Scientist: The target is an Activator of Hsp90 ATPase 1 family protein from Bacteroidota.

Target sequence: MIIRQNNYELRMPNYEFSNHPKRIEKSILIQDSPAKIWEYLTNPDLMKQWMGDPEMNIEVITDWKVGNPFGIKGFHHLQFENKGTILQFEPEKIFQYEYLSSMSNLADTPENHTMITFNLVPKAEKTELIVEAENFPSKIIYKHLEFYWNGTVTLLKNLIEKDSLQDI

Starting binder: DEERFERLTESLLRRFKEAKKKGDKEKMEEVLIEFYDVSNDYLKSTGSSDETVRKFFSSPEFRFFFAISLLNFDFFFFF

Predicted starting complex, target first:
Amino acid sequence: MIIRQNNYELRMPNYEFSNHPKRIEKSILIQDSPAKIWEYLTNPDLMKQWMGDPEMNIEVITDWKVGNPFGIKGFHHLQFENKGTILQFEPEKIFQYEYLSSMSNLADTPENHTMITFNLVPKAEKTELIVEAENFPSKIIYKHLEFYWNGTVTLLKNLIEKDSLQDI
Amino acid sequence: DEERFERLTESLLRRFKEAKKKGDKEKMEEVLIEFYDVSNDYLKSTGSSDETVRKFFSSPEFRFFFAISLLNFDFFFFF
Repeated sequence: MIIRQNNYELRMPNYEFSNHPKRIEKSILIQDSPAKIWEYLTNPDLMKQWMGDPEMNIEVITDWKVGNPFGIKGFHHLQFENKGTILQFEPEKIFQYEYLSSMSNLADTPENHTMITFNLVPKAEKTELIVEAENFPSKIIYKHLEFYWNGTVTLLKNLIEKDSLQDI
Repeated sequence: DEERFERLTESLLRRFKEAKKKGDKEKMEEVLIEFYDVSNDYLKSTGSSDETVRKFFSSPEFRFFFAISLLNFDFFFFF
């Protein structure tokens, strides 16, 4: 792999595109309403069930207002905090935020923020959940988020559909 | 394919431990990238049944060991 001839051993000066994609999109069809899915995306007690392991003691810190902080705190061998901002919030339609993880060891600047977007699209009696992730400061961050969301959309589907069956 | 996945992940774990012992961060990163690639291929090939997804995310030492190792690189996050 060609590294940029500037001062970086890892940069590639004439590389036509980055070492990794700048955008991930994962979609899945869920056998439930936008309202039910929205609850799992925005109710902290339900978010804890899909965001990570129970032992992580995930805490969601937000008032759900556009422009205000969106924080996730937790413990996974170390105390960590994702600090972010709500960018869009339209109930049952779109939830978008940006963030930087305390574990990233990166400066808190806009170019280092990752953006996550949840879109809910009604499809008759089902709902398409579309998750988009944009801007990855490193290849490892990209690979992690690709893996995480590839599995997590399926986990969300299964969790929500199982819950709906128990409500019958 | 589950047997193949287990053999691949056992090999990855061994290679990661050797790289960590030598302090070879570049090799550790290569193994972690490969782990993500192998894991994604496995999930895709299995159709992601509820039990398979839960078992994969609940896999105790192996997944948590990789997560701990990623945290030692100071750029890991879980979502």

Colleague: Every structure and every effect on binding here comes from computation, not measurement.

Scientist: What happens with L32M and S39Y in the binder's helix 2, plus F79N at its tail?

Colleague: The calculation disfavors them. In the starting design, L32 rests on target I140, S39 on F147, and F79 among M51, I72, F80 and Y148. The variant has no reliable pose. Tyrosine may crowd F147, or asparagine may suit those greasy neighbors poorly, but the effects can't be separated.

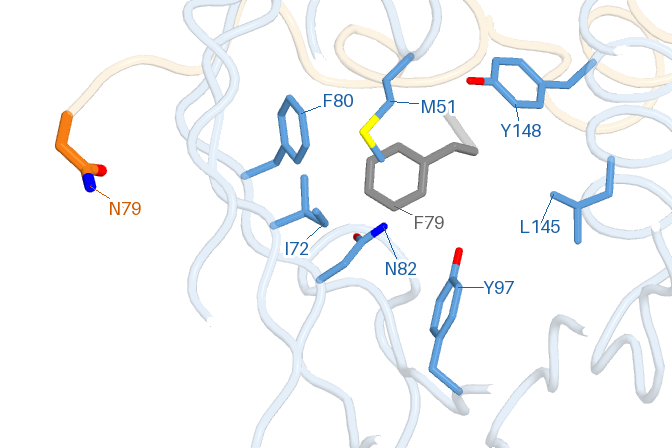
F79N on the earlier pose near target M51, I72, F80 and Y148, with the old side chain gray, the new orange and target residues blue. The close-ups each come from a single predicted structure, whose polar contacts are dashed; a bond that most other predictions lack is treated as absent in the text.

Scientist: And F77G alone, in the tail?

Colleague: It is favored and becomes the incumbent. Phenylalanine lies against target Y99, S101, H144 and L145, while glycine only grazes three of them. Lost contacts don't explain a gain, though a more flexible tail may settle more easily.

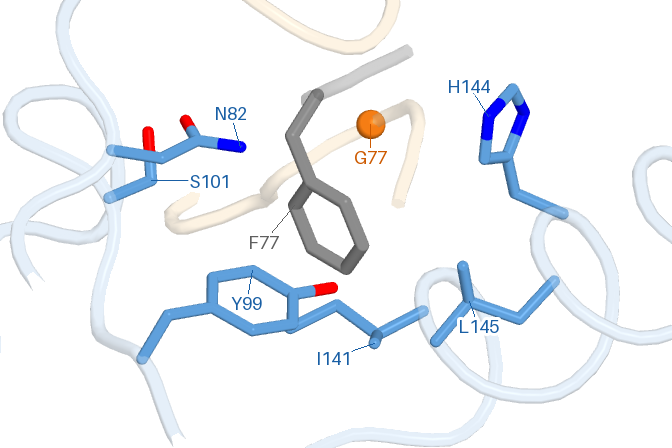
F77G beside target Y99, S101, H144 and L145.

Scientist: Next is S48D, in the loop before helix 3, with R54Q in that helix.

Colleague: That pair is disfavored. Where serine skims target T154 and N158, aspartate makes a hydrogen bond to N158 involving backbone. Glutamine keeps arginine's contact with L155, but binder V53 leaves G151 and L155. That lost nonpolar packing may outweigh the new bond.

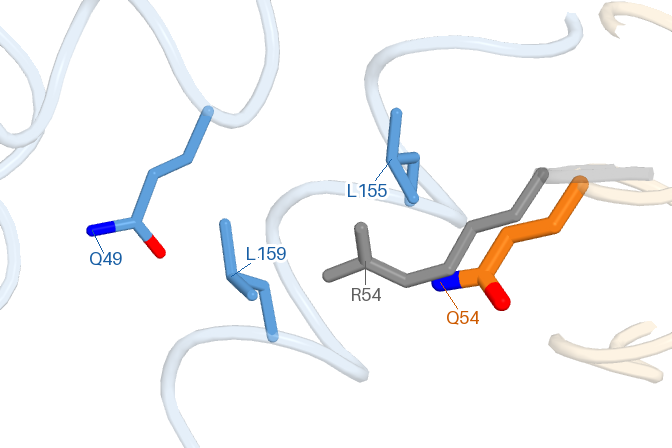
R54Q with target Q49, L155 and L159.

Scientist: What about Y36Q and L43K in helix 2, with F75M in the tail?

Colleague: The calculation strongly disfavors them, and no placement is trustworthy. In the incumbent, Y36 lies against target K143, H144 and F147 and hydrogen-bonds to H144. L43 meets F147, and F75 covers I140, I141 and H144. Removing two rings and adding a charge could undermine that packing.

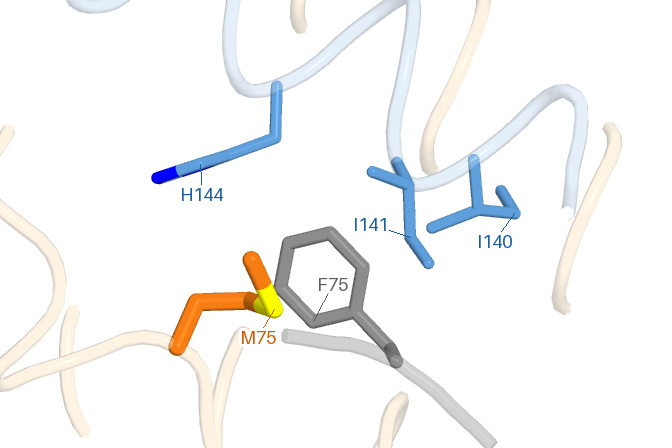
F75M on the earlier pose, by target I140, I141 and H144.

Scientist: How do E29L in helix 2 and F64E in helix 4 fare?

Colleague: They are disfavored. Leucine keeps glutamate's contact with target I140 and adds M12, while position 64 has no lasting target contact either way. Binder Y36 and D37 gain contacts, but I33 slips off K139 and I140, so the extra hydrophobic contact may come at a neighbor's expense.

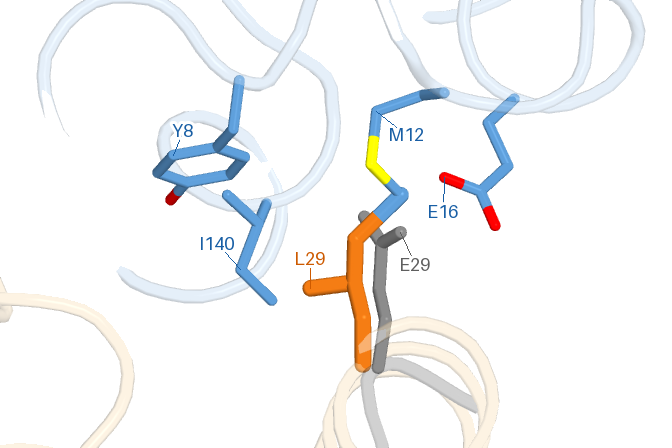
E29L among target Y8, M12, E16 and I140.

Scientist: Suppose the tail takes D74V and F79P.

Colleague: This step is disfavored too. Position 74 touches the target only lightly before and after. Proline gives up F79's packing on target M51, I72 and Y148 and its backbone hydrogen bond to Y97. The pose shifts, and binder F75 and F78 shed contacts, suggesting a loosened tail.

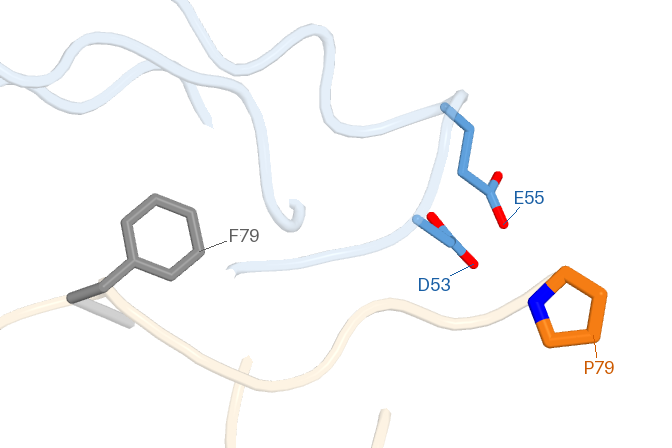
F79P with target D53 and E55, the old binder laid onto the new pose.

Scientist: Does A67R in helix 4 matter?

Colleague: The calculation is about indifferent, so the incumbent stays. Both residues rest on target H77, and the added charge finds no partner. Binder L70 and the tail gain contacts, while V53 loses target G151.

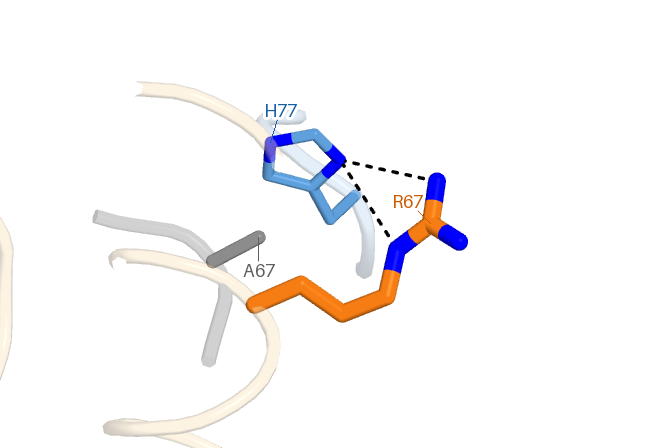
A67R next to target H77.

Scientist: What does N40L do in helix 2?

Colleague: It comes out disfavored. Leucine still touches target F147 but cannot make asparagine's hydrogen bond to N150. The binder shifts, with S39 and L43 leaving F147 as helix 3 picks up other contacts. The amide probably helps hold helix 2 in register.

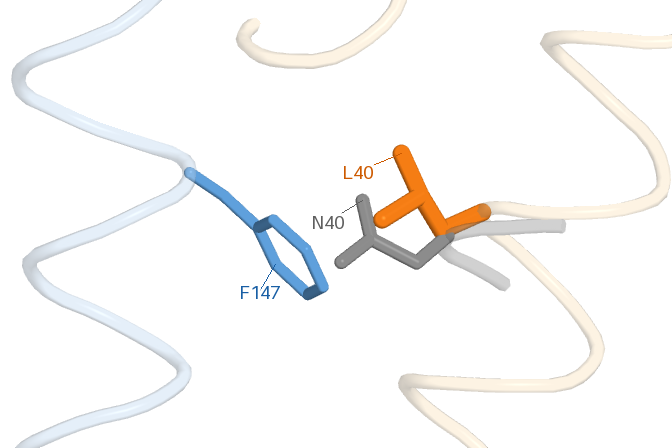
N40L at target F147, the old binder laid onto the new pose.

Scientist: Now take S39Y with G77L and F79V.

Colleague: These are heavily disfavored, with no dependable pose. They enlarge the serine against target F147, restore bulk near Y99, H144 and L145, and shrink the residue against M51, I72 and Y148. Both variants with S39Y lack a reliable pose, which suggests crowding, but both also alter F79.

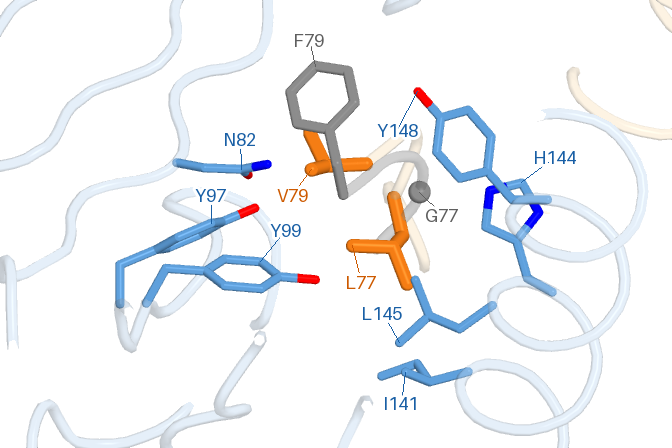
F79V and G77L near target Y97, Y99, H144, L145 and Y148.

Scientist: And F76P in the tail?

Colleague: It is neither favored nor disfavored. Phenylalanine touches target N82, whereas proline nestles against I141, H144 and L145, with a backbone hydrogen bond to Y99. The tail seems able to trade one arrangement for another without benefit.

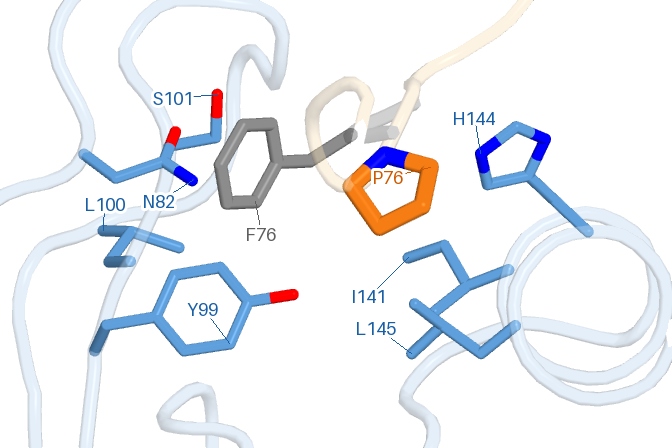
F76P with target N82, Y99, I141, H144 and L145.

Scientist: What comes of the loop substitution S48N with F56L in helix 3?

Colleague: The calculation favors the pair, and both are carried forward. Serine hardly reaches the target, but the longer asparagine hydrogen-bonds to the side chain and backbone of N150, with a further backbone bond to T154. Leucine preserves the packing on F147, and binder D50 gains a bond to N158. The polar links may help, though neither substitution is tested alone.

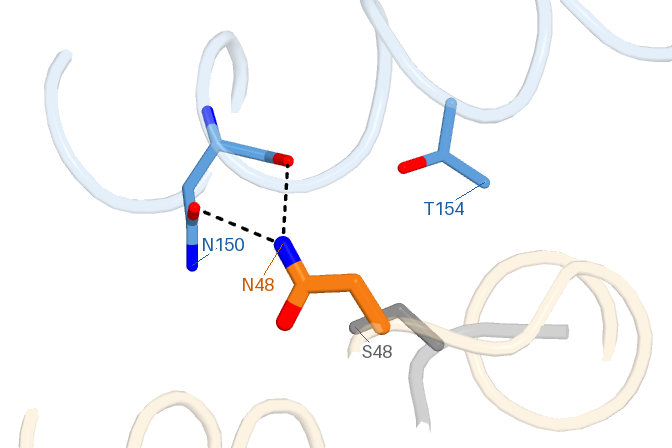
S48N beside target N150 and T154.

Scientist: Then D50A in helix 3, F66A in helix 4 and F78V in the tail?

Colleague: They are strongly favored, giving a new incumbent. Alanine 50 touches target N158 without aspartate's hydrogen bond. A66 brushes H76 and H144, where phenylalanine had no stable contact, and V78 trades packing on H144 for a glancing touch on target L78.

The pose shifts: binder R54 now bonds to N158, F62 reaches H144, and R63 makes a backbone hydrogen bond with H76, although N48 loses bonds to N150 and T154. Smaller side chains may let helix 4 settle onto the target, but the credit belongs to the trio.

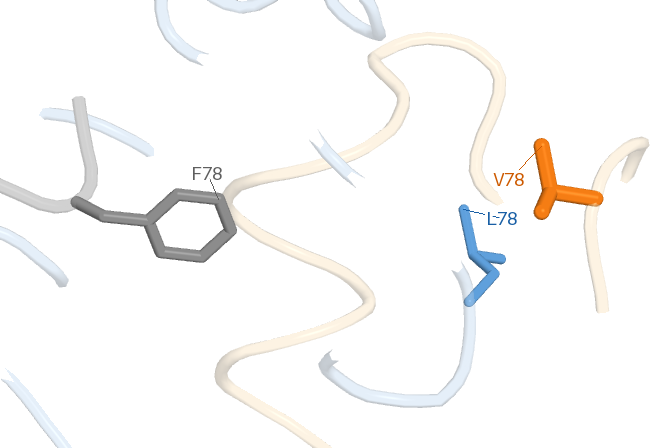
F78V near target L78, the old binder laid onto the new pose.

Scientist: How about S58K in helix 3, with A67R and F79L?

Colleague: The calculation sees little difference. Lysine loses serine's faint touch on target D53, arginine keeps H77 but not H76, and leucine lets go of target H77 and L78. Those contacts appear dispensable in this pose.

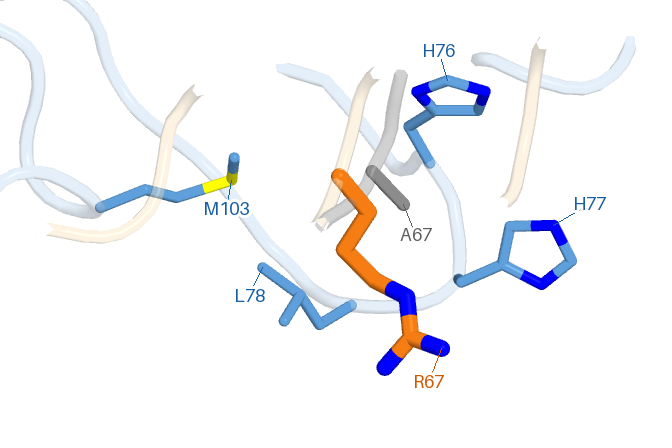
A67R with target H76, H77, L78 and M103.

Scientist: What if R63Q in helix 4 comes with V78L and F79V?

Colleague: Again the calculation has no real preference. Arginine's salt bridges to target D53 and E55 give way to a hydrogen bond with D53, while the backbone bonds to H76 and H77 survive. Both tail residues disengage. A neutral polar side chain apparently suffices at 63.

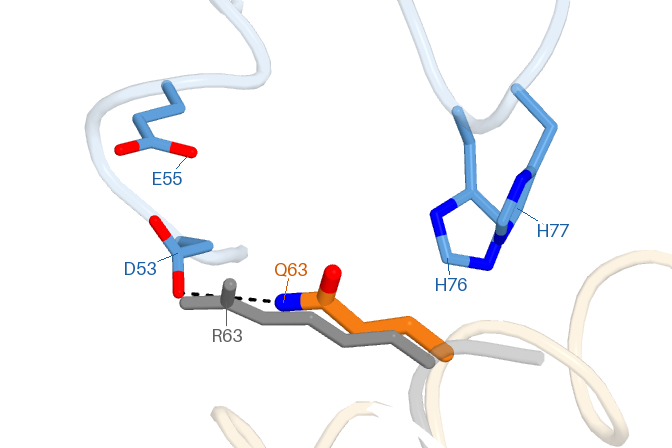
R63Q facing target D53, E55, H76 and H77.

Scientist: And A50L with F62Y and A67W in helix 4?

Colleague: The predicted result is about level with the incumbent. Leucine adds target T154 to N158, tyrosine keeps F147 but loses H144, and tryptophan touches H76 and H77 as alanine does. Binder N48 regains hydrogen bonds while N40 loses one to E146, so gains and losses may cancel.

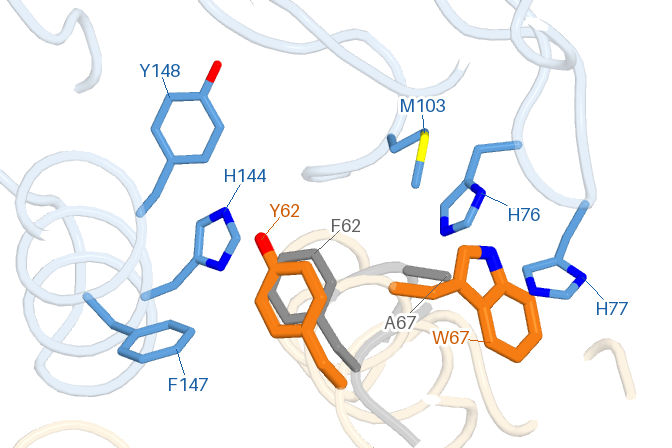
A67W and F62Y near target H76, H77, H144 and F147.

Scientist: What is the outcome for Y36L with S58K?

Colleague: They are strongly disfavored. Leucine still meets target K143 and F147 but loses tyrosine's packing and hydrogen bond with H144. Position 58 stays marginal, near D53. The pose moves, and binder F62 also leaves H144. Since S58K appears earlier in a neutral combination, losing the tyrosine is the likelier cause.

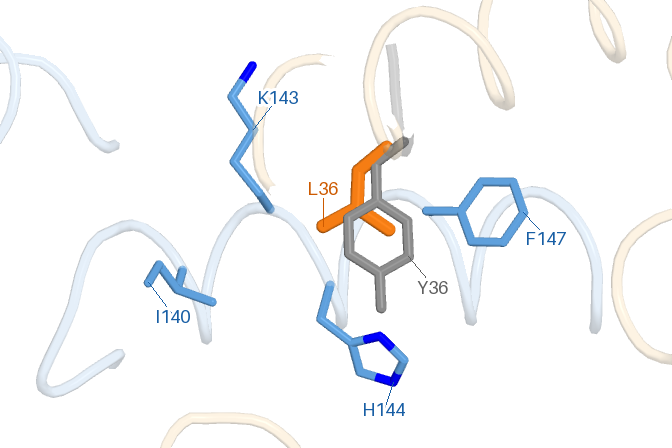
Y36L with target I140, K143, H144 and F147.

Scientist: What about L32F and L43M in helix 2?

Colleague: The calculation disfavors them by a wide margin. Phenylalanine stays on target I140, and methionine presses against F147, N150 and G151, where leucine only grazes the latter two. Yet the binder moves: F62 and S69 leave H144, and R63 loses its bond to H76. A tighter fit along helix 2 may pry helix 4 away.

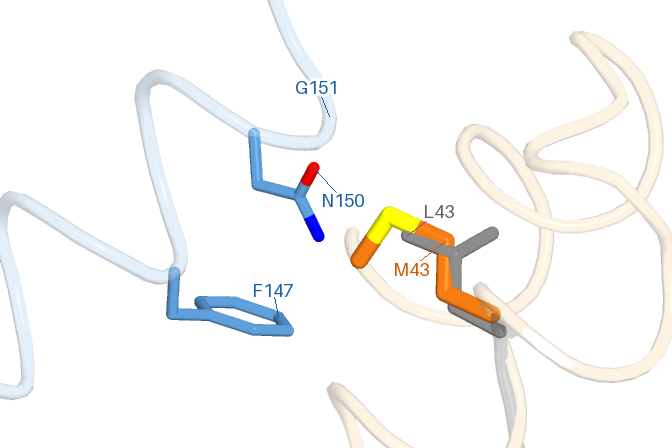
L43M against target F147, N150 and G151.

Scientist: Which design is best overall?

Colleague: The one carrying S48N, D50A, F56L, F66A, F77G and F78V. It is strongly favored over the start, with a confidently predicted interface.

Final binder: DEERFERLTESLLRRFKEAKKKGDKEKMEEVLIEFYDVSNDYLKSTGNSAETVRKLFSSPEFRFFAAISLLNFDFFGVF

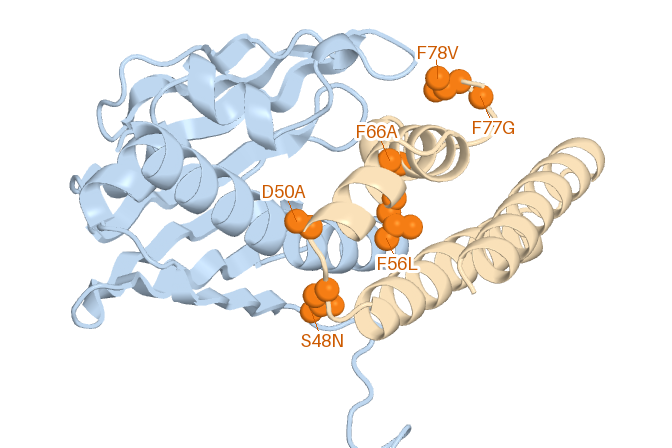
The final complex, with the target pale blue, the binder pale orange and side chains that differ from the start as orange spheres.

Scientist: So what does this target want from a binder?

Colleague: The predictions favor covering the helical stretch from target K139 to N158. Binder L32 and I33 supply aliphatic packing at I140, and D37 pairs with K143. Around H144 and F147, the preference is for tyrosine at 36, which both packs and hydrogen-bonds, a small residue at 39, and nonpolar support from L56, F57 and F62. Position 40 suits an amide that bonds to E146 and N150. V53 and F57 cover G151 and L155, while R54 bonds to N158.

Helix 4 adds contacts with target H144 and the H76 loop, with arginine or glutamine at binder 63 facing D53. Small residues at binder 50, 66 and 78 are favored as a group, and glycine at 77 on its own.

Avoid replacing Y36 or making 40 hydrophobic, and be wary of bulk at 32 and 39 or a longer reach at 43, though those changes appear only in combinations. Added contacts seem of little use when they displace the rest of the binder.